# Mutating a nanobody against an anti-sigma factor antagonist

Target sequence: MNYTCKTVGDAVIIDIKGRLTFADYSQFRELTELFTENKSRECQLNLNDLEFIDSAGLGMLLIARDKMRMQDGEVTLRGAHGQVKKMLDLGHFSSLFRVE

Starting nanobody: QVQLVESGGGLVQPGGSLRLSCAASGSSSRILVMGWYRQAPGKQRELVAHIAGTRLTGYADSVKGRFTISRDNAKNTVYLQMNSLKPEDTAVYYCNENVLDNSRGEAYGNEDADSWGQGTQVTVSS

The target is an anti-sigma factor antagonist from Candidatus Paracaedibacteraceae, possibly one domain of it. The site combines a strand, N2 to V8, with a helical surface bearing E30, L34, E37 and N38. The nanobody's CDR3 pairs with the strand, CDR2 meets the helix, and CDR1 bridges the two.

All structures and outcomes here are computed, with no experimental measurement behind them. Numbering is sequential along each chain, not by an antibody scheme, and residues belong to the nanobody unless marked as the target's. Each design is compared with the parent, the best design up to that point.

## L56→R + L100→Y

In CDR2, L56 rests on target E30 and L34, while L100 in CDR3 forms a backbone hydrogen bond with target C5. The design scores above the starting nanobody and becomes the parent. R56 keeps the packing and adds salt bridges to target E30 and E33, and Y100 keeps the backbone bond while lying against target Y3 and C5. A positive charge suits the acidic helix and a ring covers more of the strand, so either may contribute.

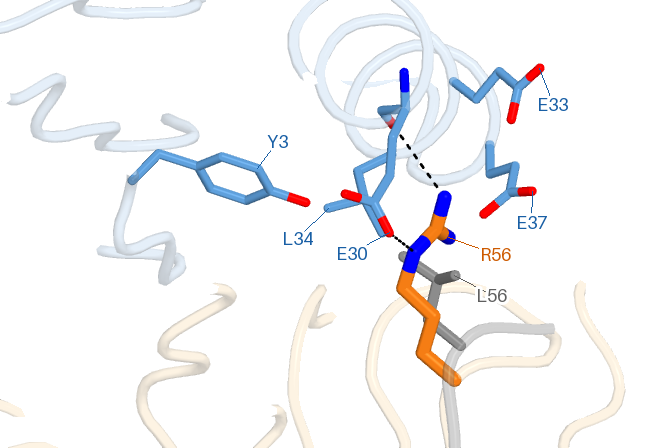
L56→R beside target E30, E33 and L34, with the old side chain gray, the new one orange and target residues blue. Throughout, dashed lines are the polar contacts of just the one model drawn; only those that persist from model to model count as bonds in the text.

## N98→D + E106→R

Both positions are in CDR3, where N98 grazes target C5 and K6, and E106 has no lasting contact. Predicted affinity decreases sharply. The new residues engage the target no more than the old, but R56 loses its salt bridge to target E33 and N110 its hydrogen bond to target T7. The altered charges may disturb the loop's shape.

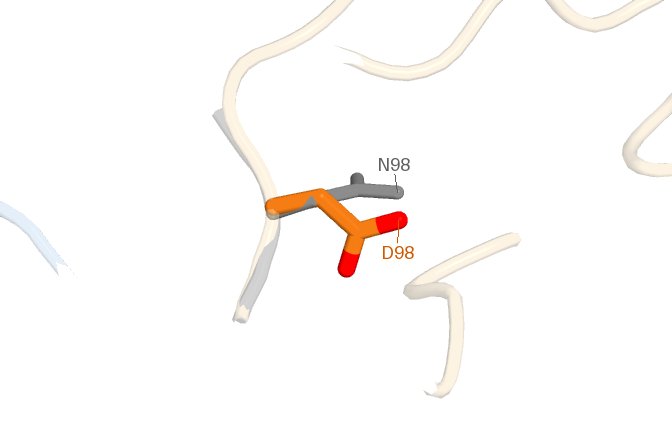
N98→D, with no target residue near enough to draw.

## N98→D

Here N98, at the margin of target C5 and K6, changes alone. The design is predicted to bind worse, though the loss is smaller than with the pair, suggesting that E106→R adds a cost. D98 forms no salt bridge with target K6, and the contacts do not explain the decline.

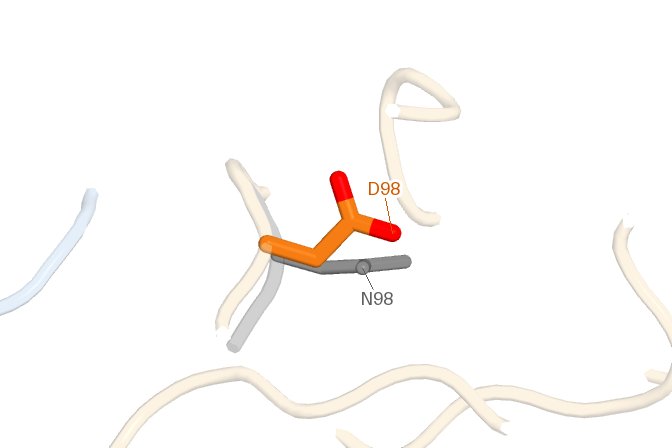
N98→D shown without target residues, as none lies close enough.

## G109→P

G109 in CDR3 makes no persistent contact with the target. Predicted affinity increases, and the mutation is carried forward. P109 also stays clear, but neighboring N110 now packs against target K6. Proline restricts the backbone and may hold the loop in a useful shape.

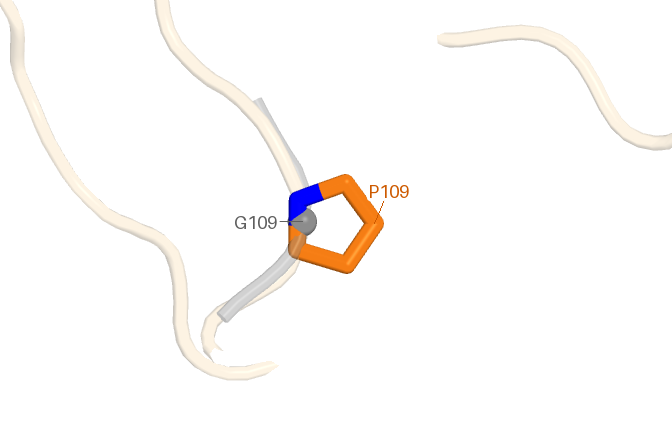
G109→P, with no target residue in drawing range.

## I31→G + Y100→L + N102→G

I31 in CDR1 brushes target T7 and N38, and Y100 covers target Y3 and C5. N102 in CDR3 packs against target N2 and Y3 and hydrogen-bonds to target Y3 and Q27. The design is inferior by the score. Backbone pairing survives at 100 and 102, but their side-chain contacts disappear, a plausible cost even though S103 gains hydrogen bonds.

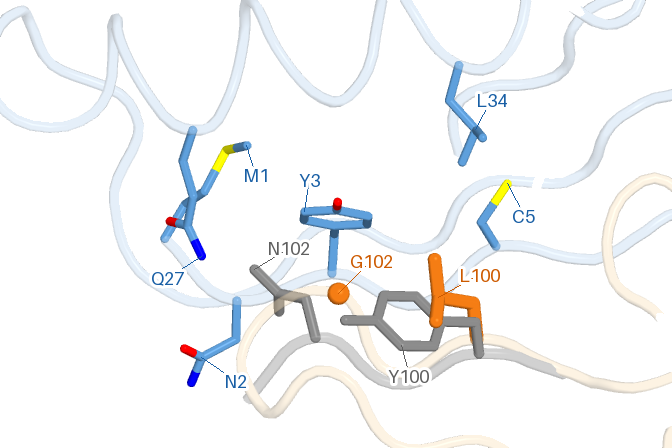
N102→G and Y100→L near target N2, Y3, C5 and Q27.

## N98→G + Y100→L

N98 lies at the edge of target C5 and K6, and Y100 rests on target Y3 and C5. Predicted affinity is lower. L100 retains only the backbone bond, and V33 in CDR1 loses contact with target C5. Thinner packing on the strand may be responsible, although the two mutations are not separated.

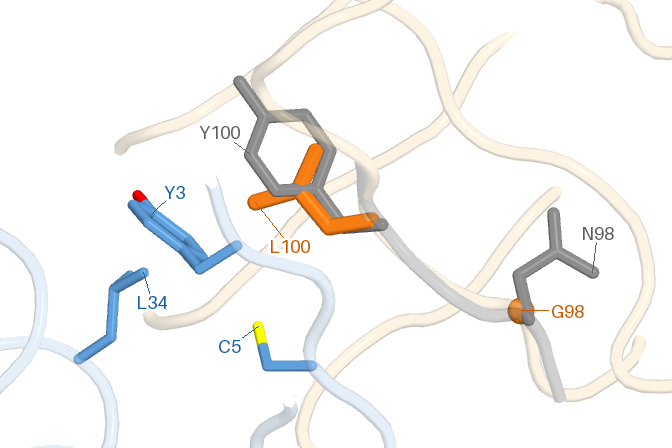
Y100→L and N98→G with target Y3, C5 and L34.

## G53→M + N102→L

G53 in CDR2 skims target L34 and E37, while N102 hydrogen-bonds to target Y3 and Q27. The design scores far below the parent. No reliable pose emerges, so its contacts are unknown. Methionine could crowd the helix, and a leucine side chain cannot form asparagine's hydrogen bonds.

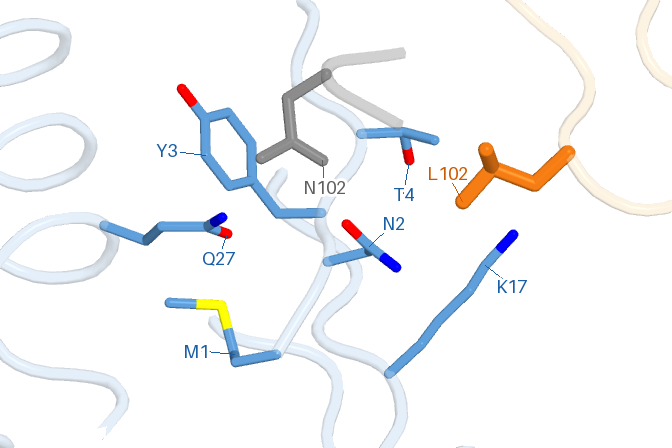
N102→L overlaid on the parent's pose, near target N2, Y3 and Q27.

## S29→L + G53→D

S29 in CDR1 lightly touches target D10, and G53 sits beside target L34 and E37. Predicted affinity falls steeply. L29 packs against target D10 and S40, but D53 presses a negative charge against target E37, and L32 loses its backbone hydrogen bond to target T7. Repulsion at the helix is a likely contributor.

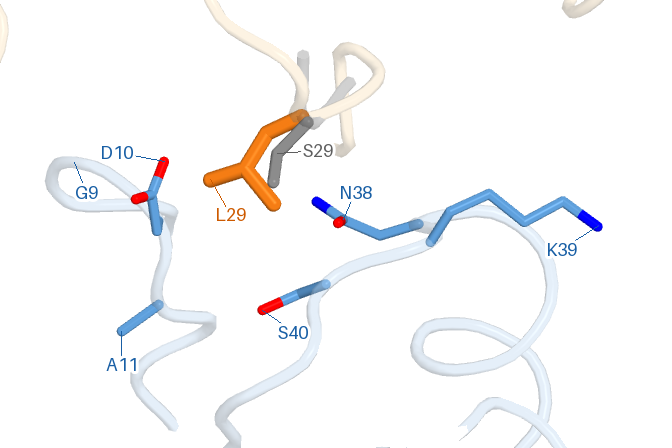
S29→L near target D10, K39 and S40.

## S29→T + I31→A

S29 has only slight contact with target D10, as does I31 with target T7 and N38. The design scores about level with the parent, which is retained. T29 hydrogen-bonds to target D10 and reaches target S40, while A31 remains peripheral. Added contacts at this rim seem to matter little.

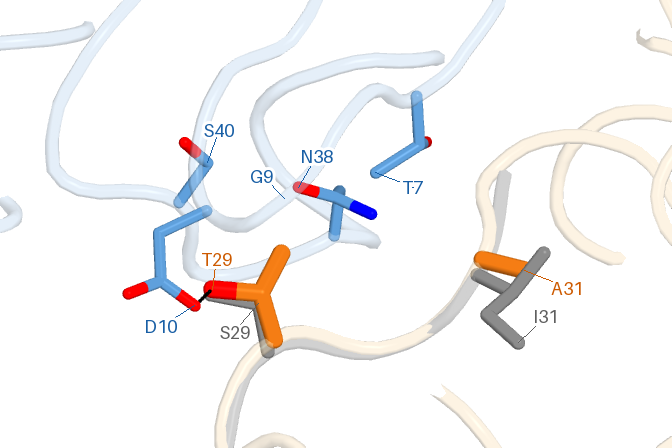
S29→T and I31→A with target T7, D10, N38 and S40.

## E97→T

E97, at the base of CDR3, just reaches target T7. The design is predicted to bind much worse. T97 has no stable contact, and R56 no longer packs against target E30. These small changes hardly explain the loss; the glutamate may support the loop's conformation.

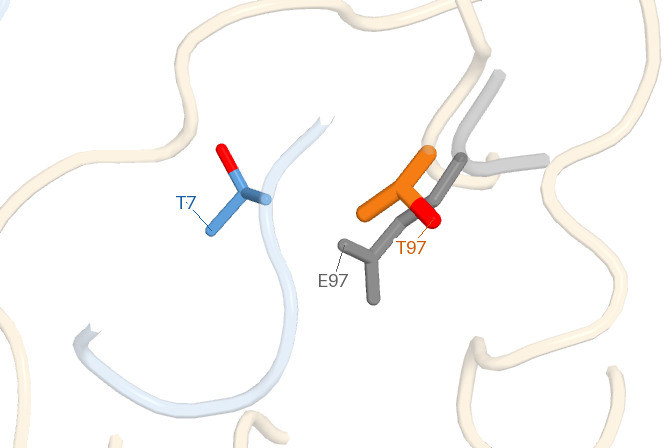
E97→T beside target T7.

## R56→T + E97→S + D101→L

R56 forms a salt bridge with target E30, E97 grazes target T7, and D101 in CDR3 rests on target T4. Predicted affinity is far lower, and the model finds no dependable pose. Shortening E97 is already costly with threonine, but any of these mutations could contribute.

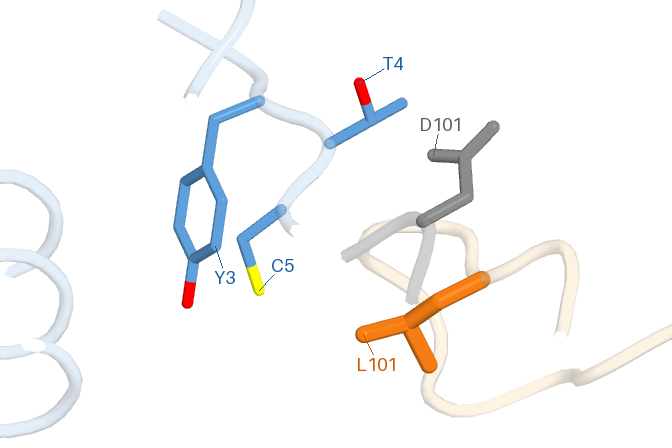
D101→L superimposed on the parent's pose, with target Y3, T4 and C5.

## R56→L + Y100→L + Y108→R

R56 pairs with target E30, Y100 covers target Y3 and C5, and Y108 in CDR3 brushes target T4. The design is markedly inferior by the score. L56 packs on the helix without a salt bridge, L100 does not reach target Y3, and R108 has no lasting contact. Undoing both earlier mutations probably accounts for part of the drop.

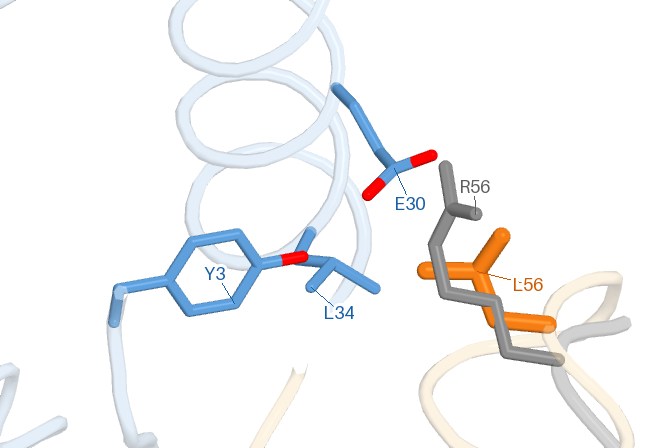
R56→L with target Y3, E30 and L34.

## S29→P

S29 sits at the fringe of target D10. Predicted affinity is essentially unchanged, and the parent stays. P29 leans on target G9 instead, again suggesting a tolerant position.

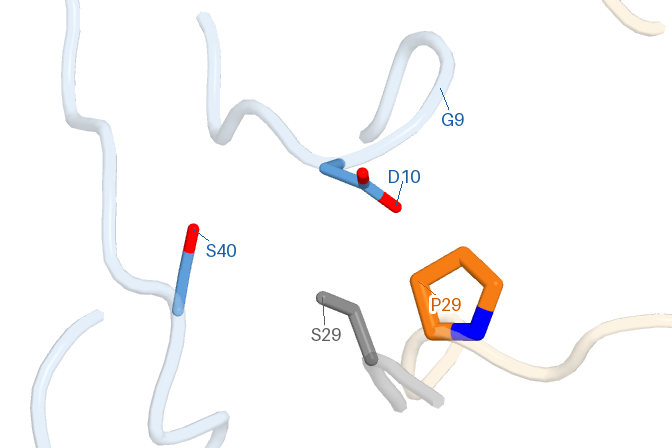
S29→P near target G9, D10 and S40.

## V33→M + V99→L

V33 in CDR1 packs against target C5, and V99 in CDR3 against target K6. The design scores below the parent. M33 extends to target K6 and L99 to target T4, but L32 and Y100 lose their packing on target C5, and the L32 bond to target T7 breaks. The larger side chains may push their neighbors off the strand.

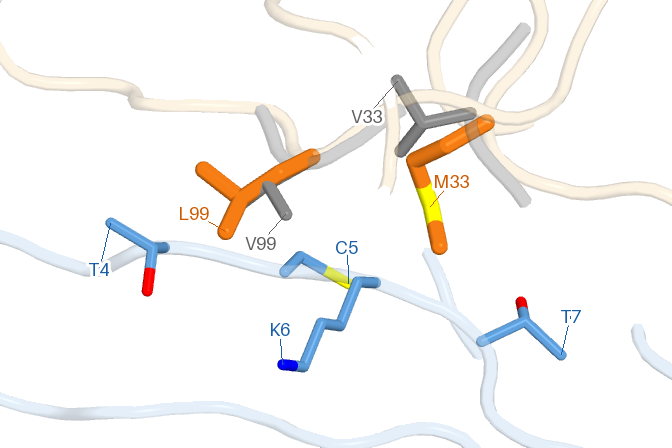
V99→L and V33→M along target T4 to T7.

## D112→E

D112 in CDR3 forms a salt bridge with target K6. Predicted affinity stays about the same, and the mutation is not kept. E112 preserves the bridge and also touches target V8, so either acidic side chain appears to serve.

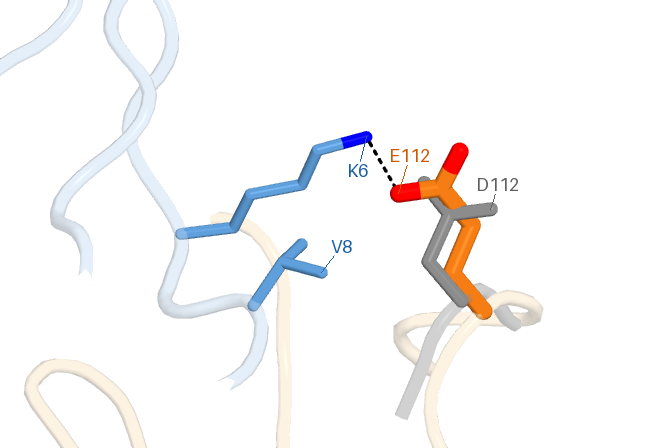
D112→E with target K6 and V8.

## D101→I

D101 lies against target T4. Predicted affinity decreases greatly. The pose shifts: I101 pairs with the backbone of target Y3, while the hydrogen bonds from Y100 to target C5 and from L32 to target T7 are lost. Aspartate may help keep CDR3 in register with the strand.

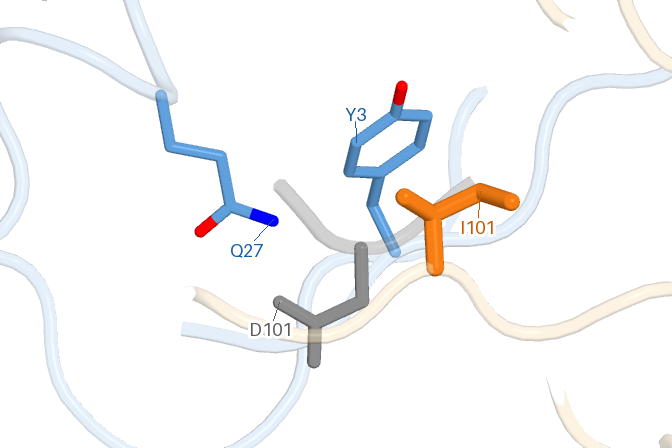
D101→I near target Y3 and Q27, with the parent overlaid on the new pose.

## R30→N + R104→T + A113→V

R30 in CDR1 makes a backbone hydrogen bond with target N38 and packs against target K39. R104 and A113 in CDR3 have no sustained contact. The design is superior by the score and becomes the parent. N30 keeps the bond and packs against target N38, V113 grazes target T7, and T104 stays clear. Removing a positive charge beside target K39 may help, but no design isolates this effect.

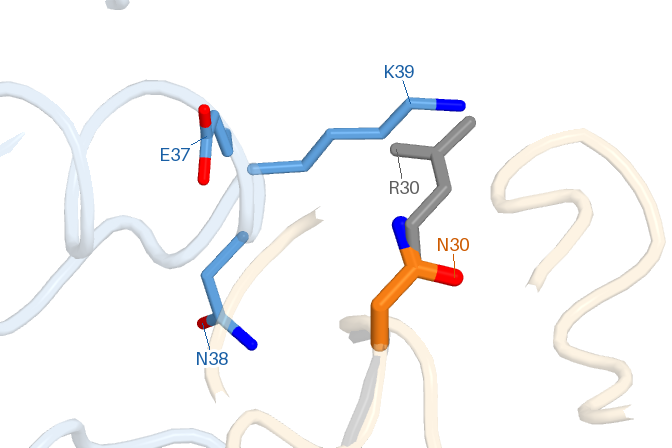
R30→N with target E37, N38 and K39.

## Y100→L

Y100 packs against target Y3 and C5 and pairs with the latter's backbone. The design is predicted to bind worse. L100 keeps its contacts with target C5 but not with target Y3, and R56 trades its salt bridge with target E30 for a hydrogen bond to target Y3. This single mutation supports a role for tyrosine, perhaps partly in positioning R56.

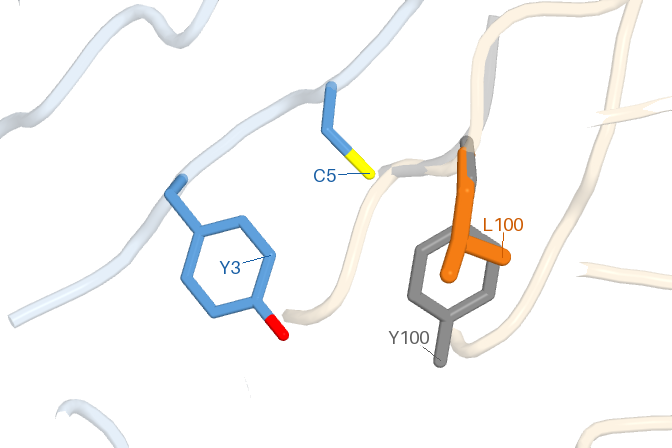
Y100→L beside target Y3 and C5.

## G53→A + D101→N + N110→L

G53 skims target L34 and E37, and D101 rests on target T4. N110 in CDR3 packs against target K6 and hydrogen-bonds to the backbone of target T7. The design scores far below the parent. N101 keeps its contact, but L110 loses the hydrogen bond. A53 presses on target E37 and N38, while the backbone bonds from T54 to target E37 and from L32 to target T7 disappear. Even a methyl group may crowd position 53, though the causes cannot be separated.

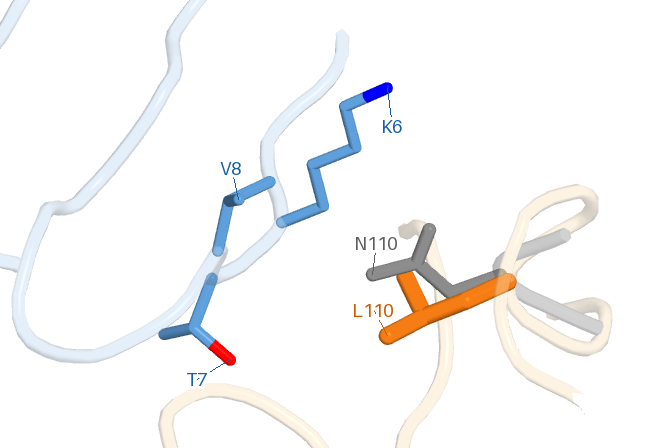
N110→L with target K6, T7 and V8.

## The final design and what the target favors

The best design carries R30→N + L56→R + L100→Y + R104→T + G109→P + A113→V. It scores far above the starting nanobody, and its interface is predicted with confidence.

Final nanobody: QVQLVESGGGLVQPGGSLRLSCAASGSSSNILVMGWYRQAPGKQRELVAHIAGTRRTGYADSVKGRFTISRDNAKNTVYLQMNSLKPEDTAVYYCNENVYDNSTGEAYPNEDVDSWGQGTQVTVSS

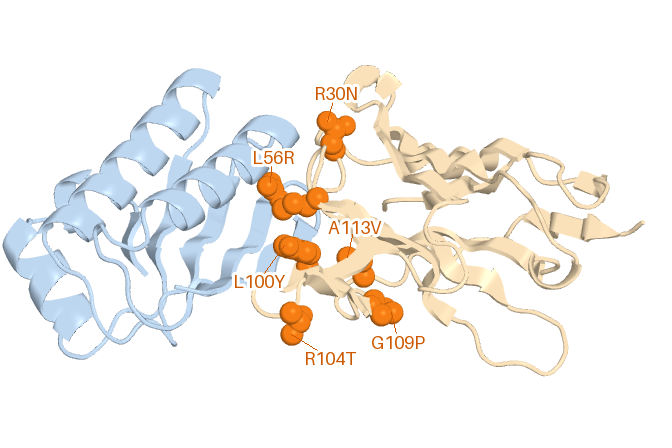
The final complex, with the target pale blue, the nanobody pale orange and the mutated side chains as orange spheres.

The predictions favor intact hydrogen bonding along the target strand, with N102 at target Y3, Y100 at target C5, and L32 and N110 at target T7. Tyrosine is preferred to leucine at 100, and the compact V33 and V99 to a bulkier pair. Either aspartate or glutamate at 112 can meet target K6. On the helix, the favored arrangement has a long, positive side chain at 56 for target E30, with T54 and N30 hydrogen-bonded to target E37 and N38.

Residues with little contact also count: the predictions favor E97, N98, D101 and P109, probably for the shape of CDR3, whereas position 29 accepts serine, threonine or proline. Glycine is the safest choice at 53, although its replacements appear only alongside other mutations. The changes to avoid are added bulk or negative charge beside target E37, and any new contact gained at the expense of the strand's hydrogen bonds.